User: A cysteine at the start of a helix marks this site on a thioredoxin-dependent peroxiredoxin, an enzyme that reduces peroxides.

Target: MSVQSGNQQVKGKVQVGDKAPDFTLPSQDGKSVQLGTYLGKKNVVLYFYPRDNSPACTAEACAFRDSYEVFSDAGAAVIGINSGSVASHQQFASKNRLPFPLLSDENSAVRKLYGVPATLGLIPGRVTYIIDKKGVVRHIFSALLAAEKHIEEALKILEQLKHEEA

Starting minibinder: NPLSKKEEFLIIDAIDFLELMRDVLRERKKKMGNDEESKKEFRELVRKLIEEFRRLMRERAENQ

How do they meet?

Reply: The binder's first helix lies across target Pro55 and Ala56, beside that cysteine, Cys57. Both binder helices reach leucine-rich target loops. All structures and binding outcomes here are computed, not measured. Each candidate makes replacements in the best binder so far, the parent sequence.

User: After p.Phe9Lys, p.Asp16Leu and p.Arg60Glu, how well does it bind?

Reply: Probably about as well as before, so the parent sequence stays. Binder Asp16 hydrogen-bonds to target Ser54 and the Ala56 backbone and pairs with Arg126; leucine instead packs against target Pro50, Arg51 and Ala56. Binder position 60 loses both a salt bridge to target Glu148 and a likely repulsion from Lys149, while Lys9 only grazes the target. Gains and losses may cancel.

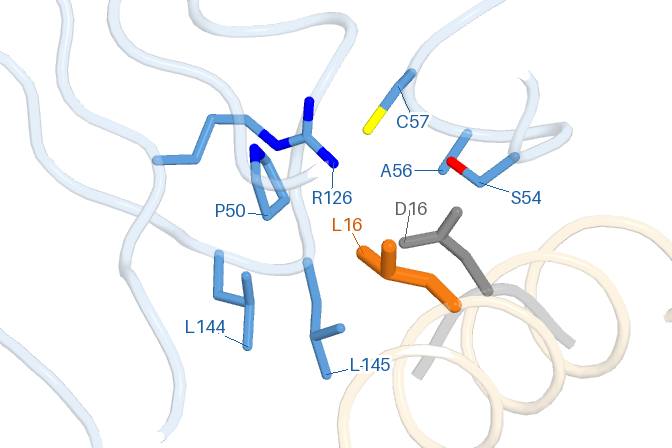
Binder p.Asp16Leu near target Ser54, Ala56 and Arg126, with the old side chain gray, the new orange and target residues blue. Here and below, any dashes link polar atoms that lie close in one sampled model; the discussion ignores those that don't recur across predictions.

User: Are p.Asp13Phe, p.Asp16Asn and p.Val24Thr likely to hurt?

Reply: Yes, they likely do, and no reliable pose emerges. Phenylalanine cannot reproduce binder Asp13's hydrogen bond to the target Ala146 backbone, asparagine lacks the charge that pairs with target Arg126, and threonine brings a hydroxyl toward target Leu122. Any of these could contribute.

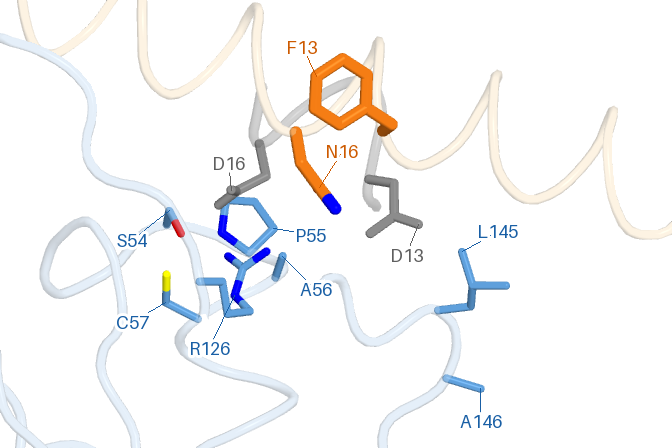
Binder p.Asp16Asn and p.Asp13Phe with target Ser54, Arg126, Leu145 and Ala146.

User: Before I order p.Ile12Leu, p.Asp13Ala and p.Leu20Lys, do they hurt binding?

Reply: Yes, predicted binding suffers badly, and the placement is uncertain. Binder Leu20 normally nestles against target Pro50, Arg51 and Ile123, where a positive charge seems unwelcome. But Asp13's carboxylate also goes, and the side chain over target Pro55 changes shape, so the blame cannot be assigned.

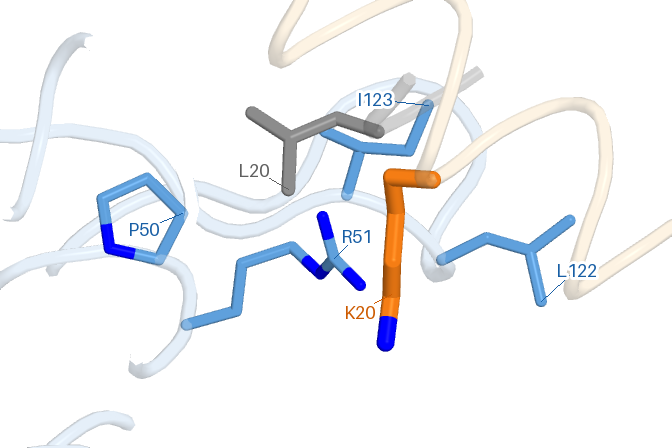
Binder p.Leu20Lys with target Pro50, Arg51, Leu122 and Ile123.

User: Do p.Ile12Thr, p.Glu19Phe and p.Ala61Ile improve or worsen binding?

Reply: They improve it in the predictions and are carried forward. Binder position 19 gives up a salt bridge to target Arg51 and lays a ring against Ser54 and Pro55, perhaps covering that surface better. Binder Thr12 still touches target Pro55 and Ala56, Val24 now reaches target Ile123, and position 61 makes no lasting contact. The gain belongs to the set.

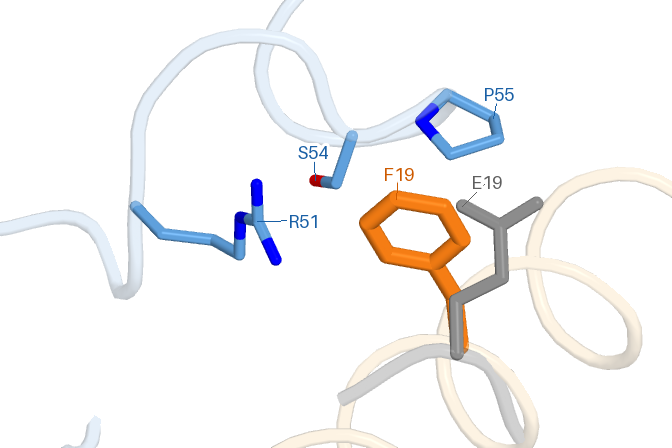
Binder p.Glu19Phe with target Arg51, Ser54 and Pro55.

User: Would you expect p.Phe9Tyr and p.Asp13Leu to help engagement?

Reply: No, they should hinder it greatly, and no dependable pose is found. Tyrosine only adds a hydroxyl to the ring beside target Glu148. Leucine could pack on target Leu145 but cannot hydrogen-bond to the Ala146 backbone, making it the likelier culprit.

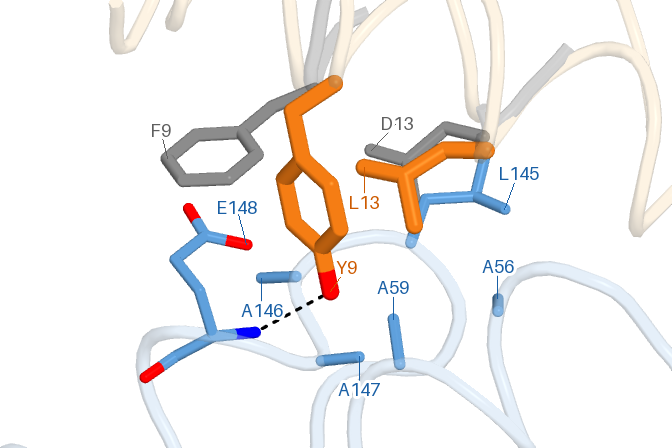
Binder p.Asp13Leu and p.Phe9Tyr with target Leu145, Ala146 and Glu148.

User: Can p.Phe9His, p.Met21Ile and p.Asn63Trp out-bind the parent sequence?

Reply: No, this candidate is predicted to fall far short. Binder His9 still meets target Glu148, and position 21 loses only a glancing touch on target Ile123. Binder Trp63 even adds packing on target Ala143, Ala146 and Lys149. These contacts do not explain the drop.

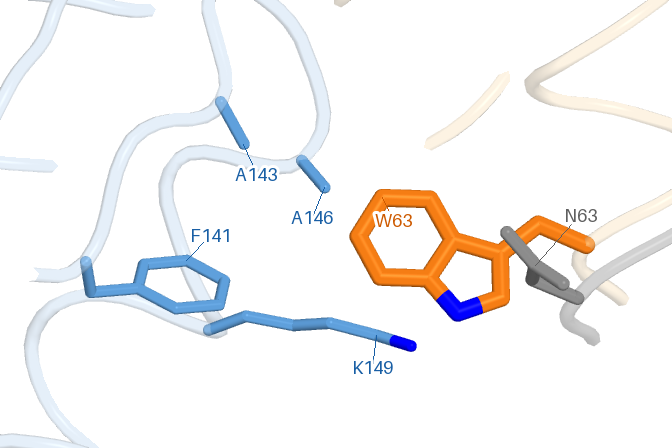
Binder p.Asn63Trp with target Phe141, Ala143, Ala146 and Lys149.

User: How does binding fare after p.Phe9Tyr, p.Phe19Ile and p.Glu52Lys?

Reply: Probably about the same, so none is kept. Binder Ile19 packs on target Arg51 and Pro55, where the ring covers Ser54 and Pro55. Binder position 52 touches target Thr119 with either charge. Binder Tyr9 keeps the contact with target Glu148, and its tolerance here points further toward p.Asp13Leu in the earlier loss.

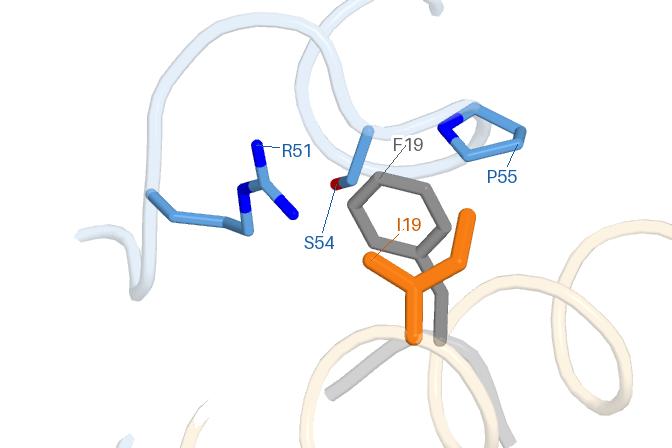
Binder p.Phe19Ile with target Arg51, Ser54 and Pro55.

User: Is the interaction likely to suffer from p.Asp16His, p.Glu52Asn and p.Asn63Trp?

Reply: Yes, likely severely, with no trustworthy pose. Histidine is bulkier than binder Asp16 and offers target Arg126 no negative charge. However, the shorter Asn52 may alter packing on target Thr119, and Trp63 appears in another much weaker prediction, so the cause is unresolved.

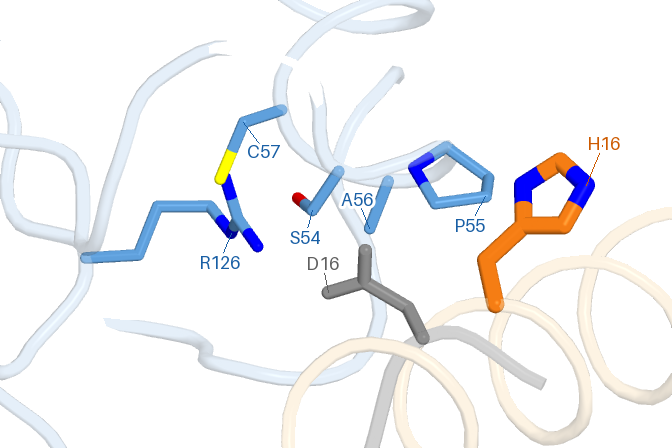
Binder p.Asp16His with target Ser54, Ala56, Cys57 and Arg126.

User: Before I order p.Asp13Pro and p.Leu56Arg, is there a cost to binding?

Reply: Yes, a large predicted one. Binder Pro13 loses hold of target Leu145 and Ala146, and proline may distort the helix. Binder position 56 leaves target Leu145 to hydrogen-bond with Thr119. Binder Phe17 also loses target Leu144, suggesting that this whole side loosens.

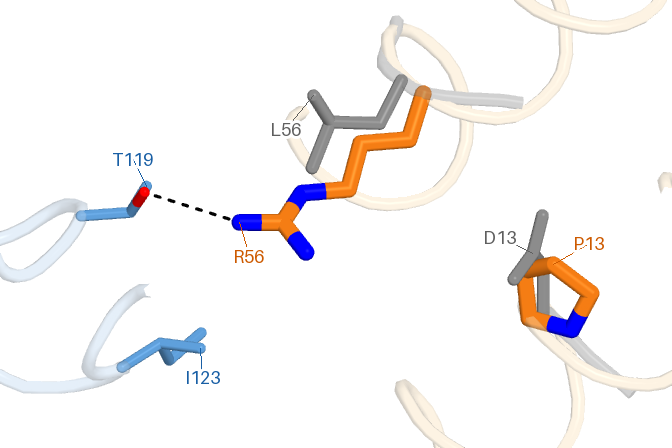
Binder p.Leu56Arg and p.Asp13Pro with target Thr119 and Ile123, the old binder laid onto the new pose.

User: Is binding better or worse with p.Phe9Asn and p.Val24Ala?

Reply: Better, as modelled, and both join the parent sequence. Binder Asn9 keeps contact with target Glu148, while Ala24 keeps target Leu122 but releases Ile123. Binder Arg28 and Met57 now reach target Leu122 and Leu145, respectively. The smaller side chains may let the helices settle differently, though neither replacement is isolated.

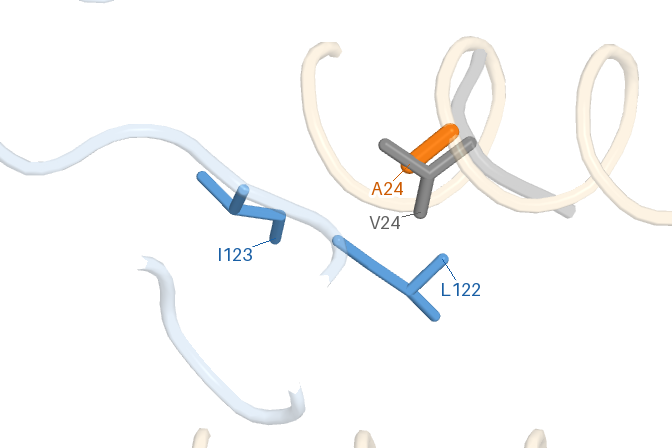
Binder p.Val24Ala with target Leu122 and Ile123.

User: Should p.Asp13Thr, p.Asp16Tyr and p.Phe19Ala help it engage?

Reply: No, they should hinder it. Binder Thr13 and Tyr16 retain some packing but lose the aspartates' bonds to target Ala146, Ser54, Ala56 and Arg126. Binder Ala19 reaches only target Pro55. A new salt bridge from binder Glu27 to target Arg51 apparently cannot compensate.

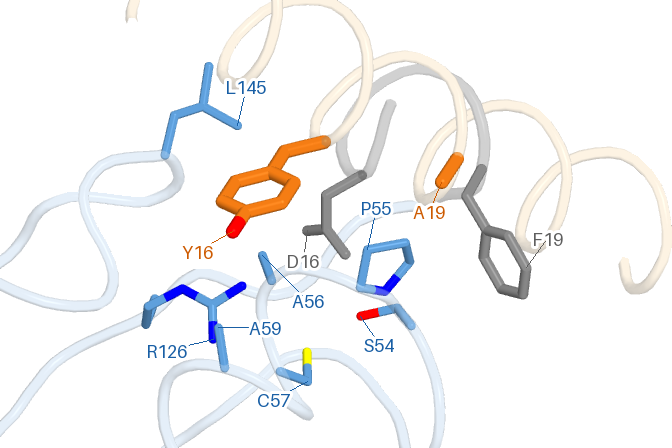
Binder p.Asp16Tyr and p.Phe19Ala with target Ser54, Pro55, Ala56 and Arg126.

User: Can p.Leu49Ile with p.Met57Arg beat the parent sequence?

Reply: No, the pair is predicted to fall short. Binder Ile49 still rests on target Leu120, but Arg57 only brushes target Leu145, and binder Phe17 loses that leucine too. Poorer cover of this hydrophobic patch is a plausible cause.

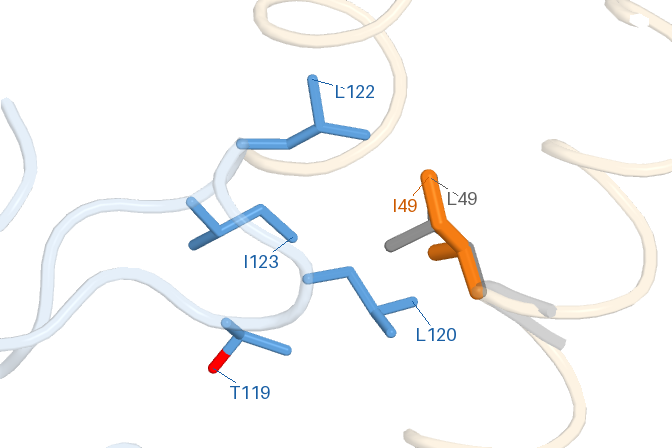
Binder p.Leu49Ile with target Thr119, Leu120, Leu122 and Ile123.

User: How well does it bind after p.Asp13Ser and p.Phe19Pro?

Reply: Probably less well. Binder Ser13, though polar, misses the target Ala146 backbone, and Pro19 retains only target Pro55. Binder Thr12 slips off target Pro55 and Ala56, and Asp16 loses its bond to target Ser54, perhaps because proline disturbs the helix.

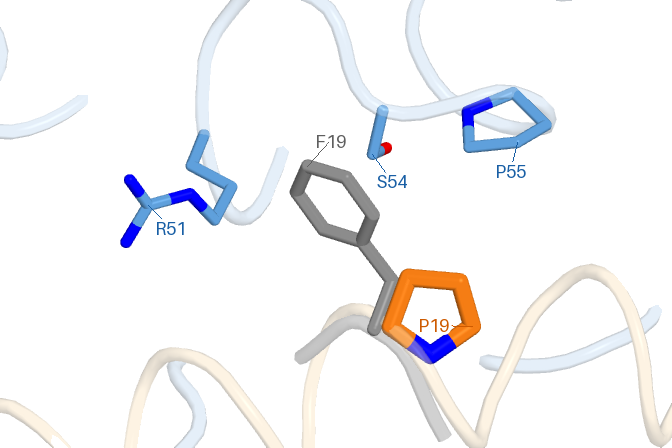
Binder p.Phe19Pro with target Arg51, Ser54 and Pro55.

User: Would p.Asp16Asn and p.Leu49Ile harm the interaction?

Reply: Yes, likely a great deal. Binder Asn16 merely packs on target Ala56, without the hydrogen bonds or the Arg126 salt bridge. Binder Ile49 keeps target Leu120 and adds Ile123. Since Ile49 also appears in a milder loss, the missing carboxylate is the stronger suspect.

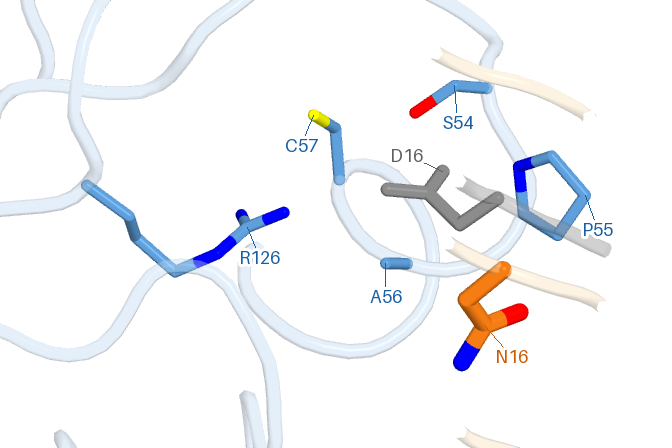
Binder p.Asp16Asn with target Ser54, Ala56, Cys57 and Arg126.

User: Before p.Thr12His and p.Phe19Gln go on the order sheet, do they hurt?

Reply: No, they look essentially neutral in the predictions, and the parent sequence stays. Binder His12 still packs on target Pro55 and Ala56, while Gln19 only skims target Arg51, Ser54 and Pro55. Binder Asp16 gains a hydrogen bond to the target Cys57 backbone, which may offset the lost ring.

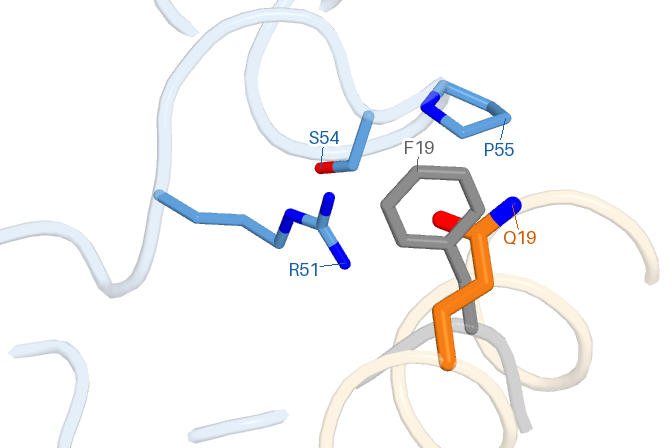
Binder p.Phe19Gln with target Arg51, Ser54 and Pro55.

User: Do p.Ile15Ala, p.Arg22Glu and p.Lys48Arg strengthen or weaken binding?

Reply: They are predicted to strengthen it and are carried forward. Binder Ala15 and Arg48 turn glancing touches into packing on target Pro55 and Leu120, respectively. Binder Glu22 makes no stable contact, but its negative charge may suit nearby target Arg51, against which binder Asp23 now packs. Their individual shares are unknown.

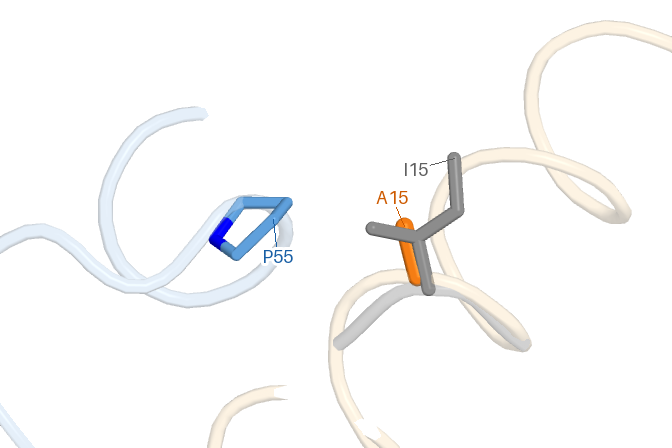
Binder p.Ile15Ala with target Pro55.

User: Would you expect p.Phe17Tyr and p.Ile50Met to help?

Reply: Yes, they should, and both are kept. Binder Tyr17 packs on target Ile123 and Leu144 just as phenylalanine does, and position 50 has no persistent target contact either way. The contacts leave this gain unexplained.

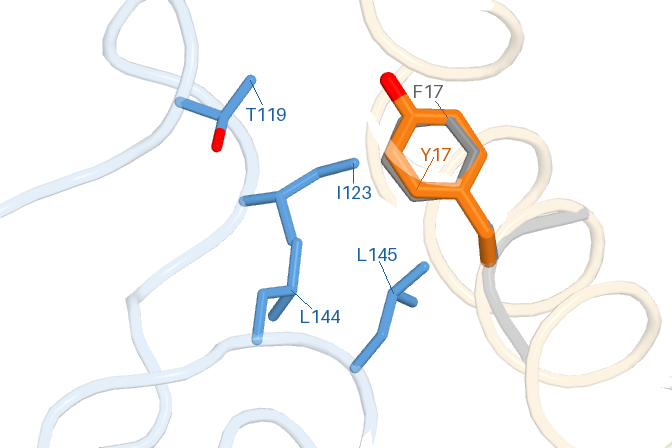
Binder p.Phe17Tyr with target Thr119, Ile123, Leu144 and Leu145.

User: Can p.Asp16Asn, p.Ala24Asn and p.Leu49Arg outdo the parent sequence?

Reply: No, predicted binding falls far short, with no convincing pose. The charge facing target Arg126 disappears, and polar side chains replace the nonpolar ones against target Leu122 and Leu120. Each change could contribute.

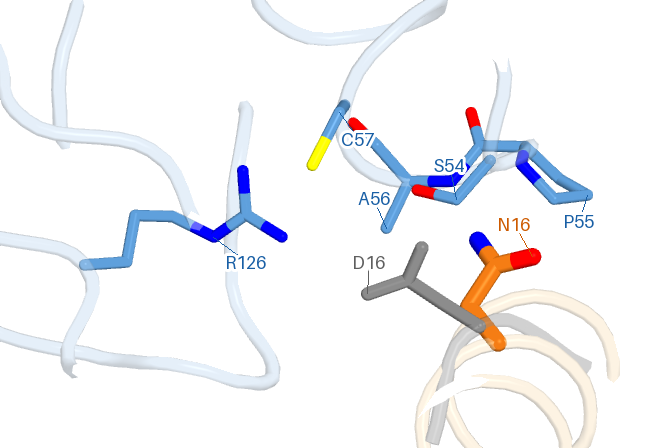
Binder p.Asp16Asn with target Ser54, Pro55, Ala56 and Arg126.

User: Which design is best overall?

Reply: The parent sequence that gains p.Phe17Tyr and p.Ile50Met. It also carries p.Phe9Asn, p.Ile12Thr, p.Ile15Ala, p.Glu19Phe, p.Arg22Glu, p.Val24Ala, p.Lys48Arg and p.Ala61Ile. It is predicted to bind far better than the starting design, with a confidently modelled interface.

Final sequence: NPLSKKEENLITDAADYLFLMEDALRERKKKMGNDEESKKEFRELVRRLMEEFRRLMRERIENQ

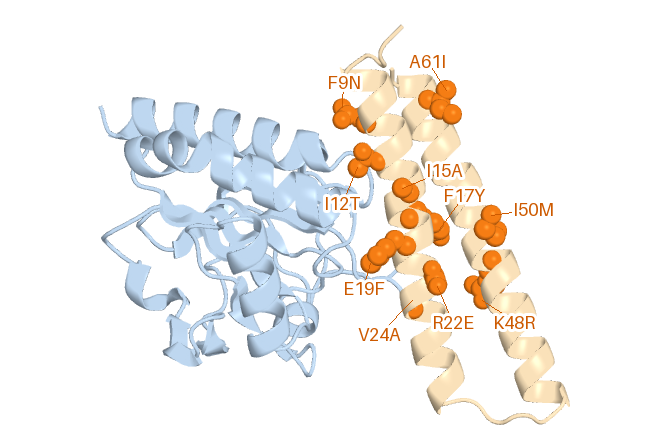
The whole final complex, with the target pale blue, the binder pale orange and side chains that differ from the start as orange spheres.

User: What does this target want from a binder?

Reply: The predictions favor two aspartates amid nonpolar packing. Binder Asp13 hydrogen-bonds to the target Ala146 backbone, and every candidate replacing it fares worse. Binder Asp16 engages target Ser54, Ala56 and Arg126. Only the candidate with leucine there holds level, possibly through substitute packing.

Around them, the predictions favor binder Leu20 against target Pro50 and Ile123, an aromatic residue at 17 against Ile123 and Leu144, and binder Asp23 paired with target Arg51. Binder Leu45, Leu49 and Leu56 cover target Leu122, Leu120 and Leu145, respectively. Alanine suits binder positions 15 and 24, while 12 and 19 tolerate varied side chains over target Pro55.

They argue against prolines in the first helix, tryptophan at binder position 63, and positive charges at 20, 49, 56 or 57. Because every candidate combines replacements, each single-position preference remains an inference.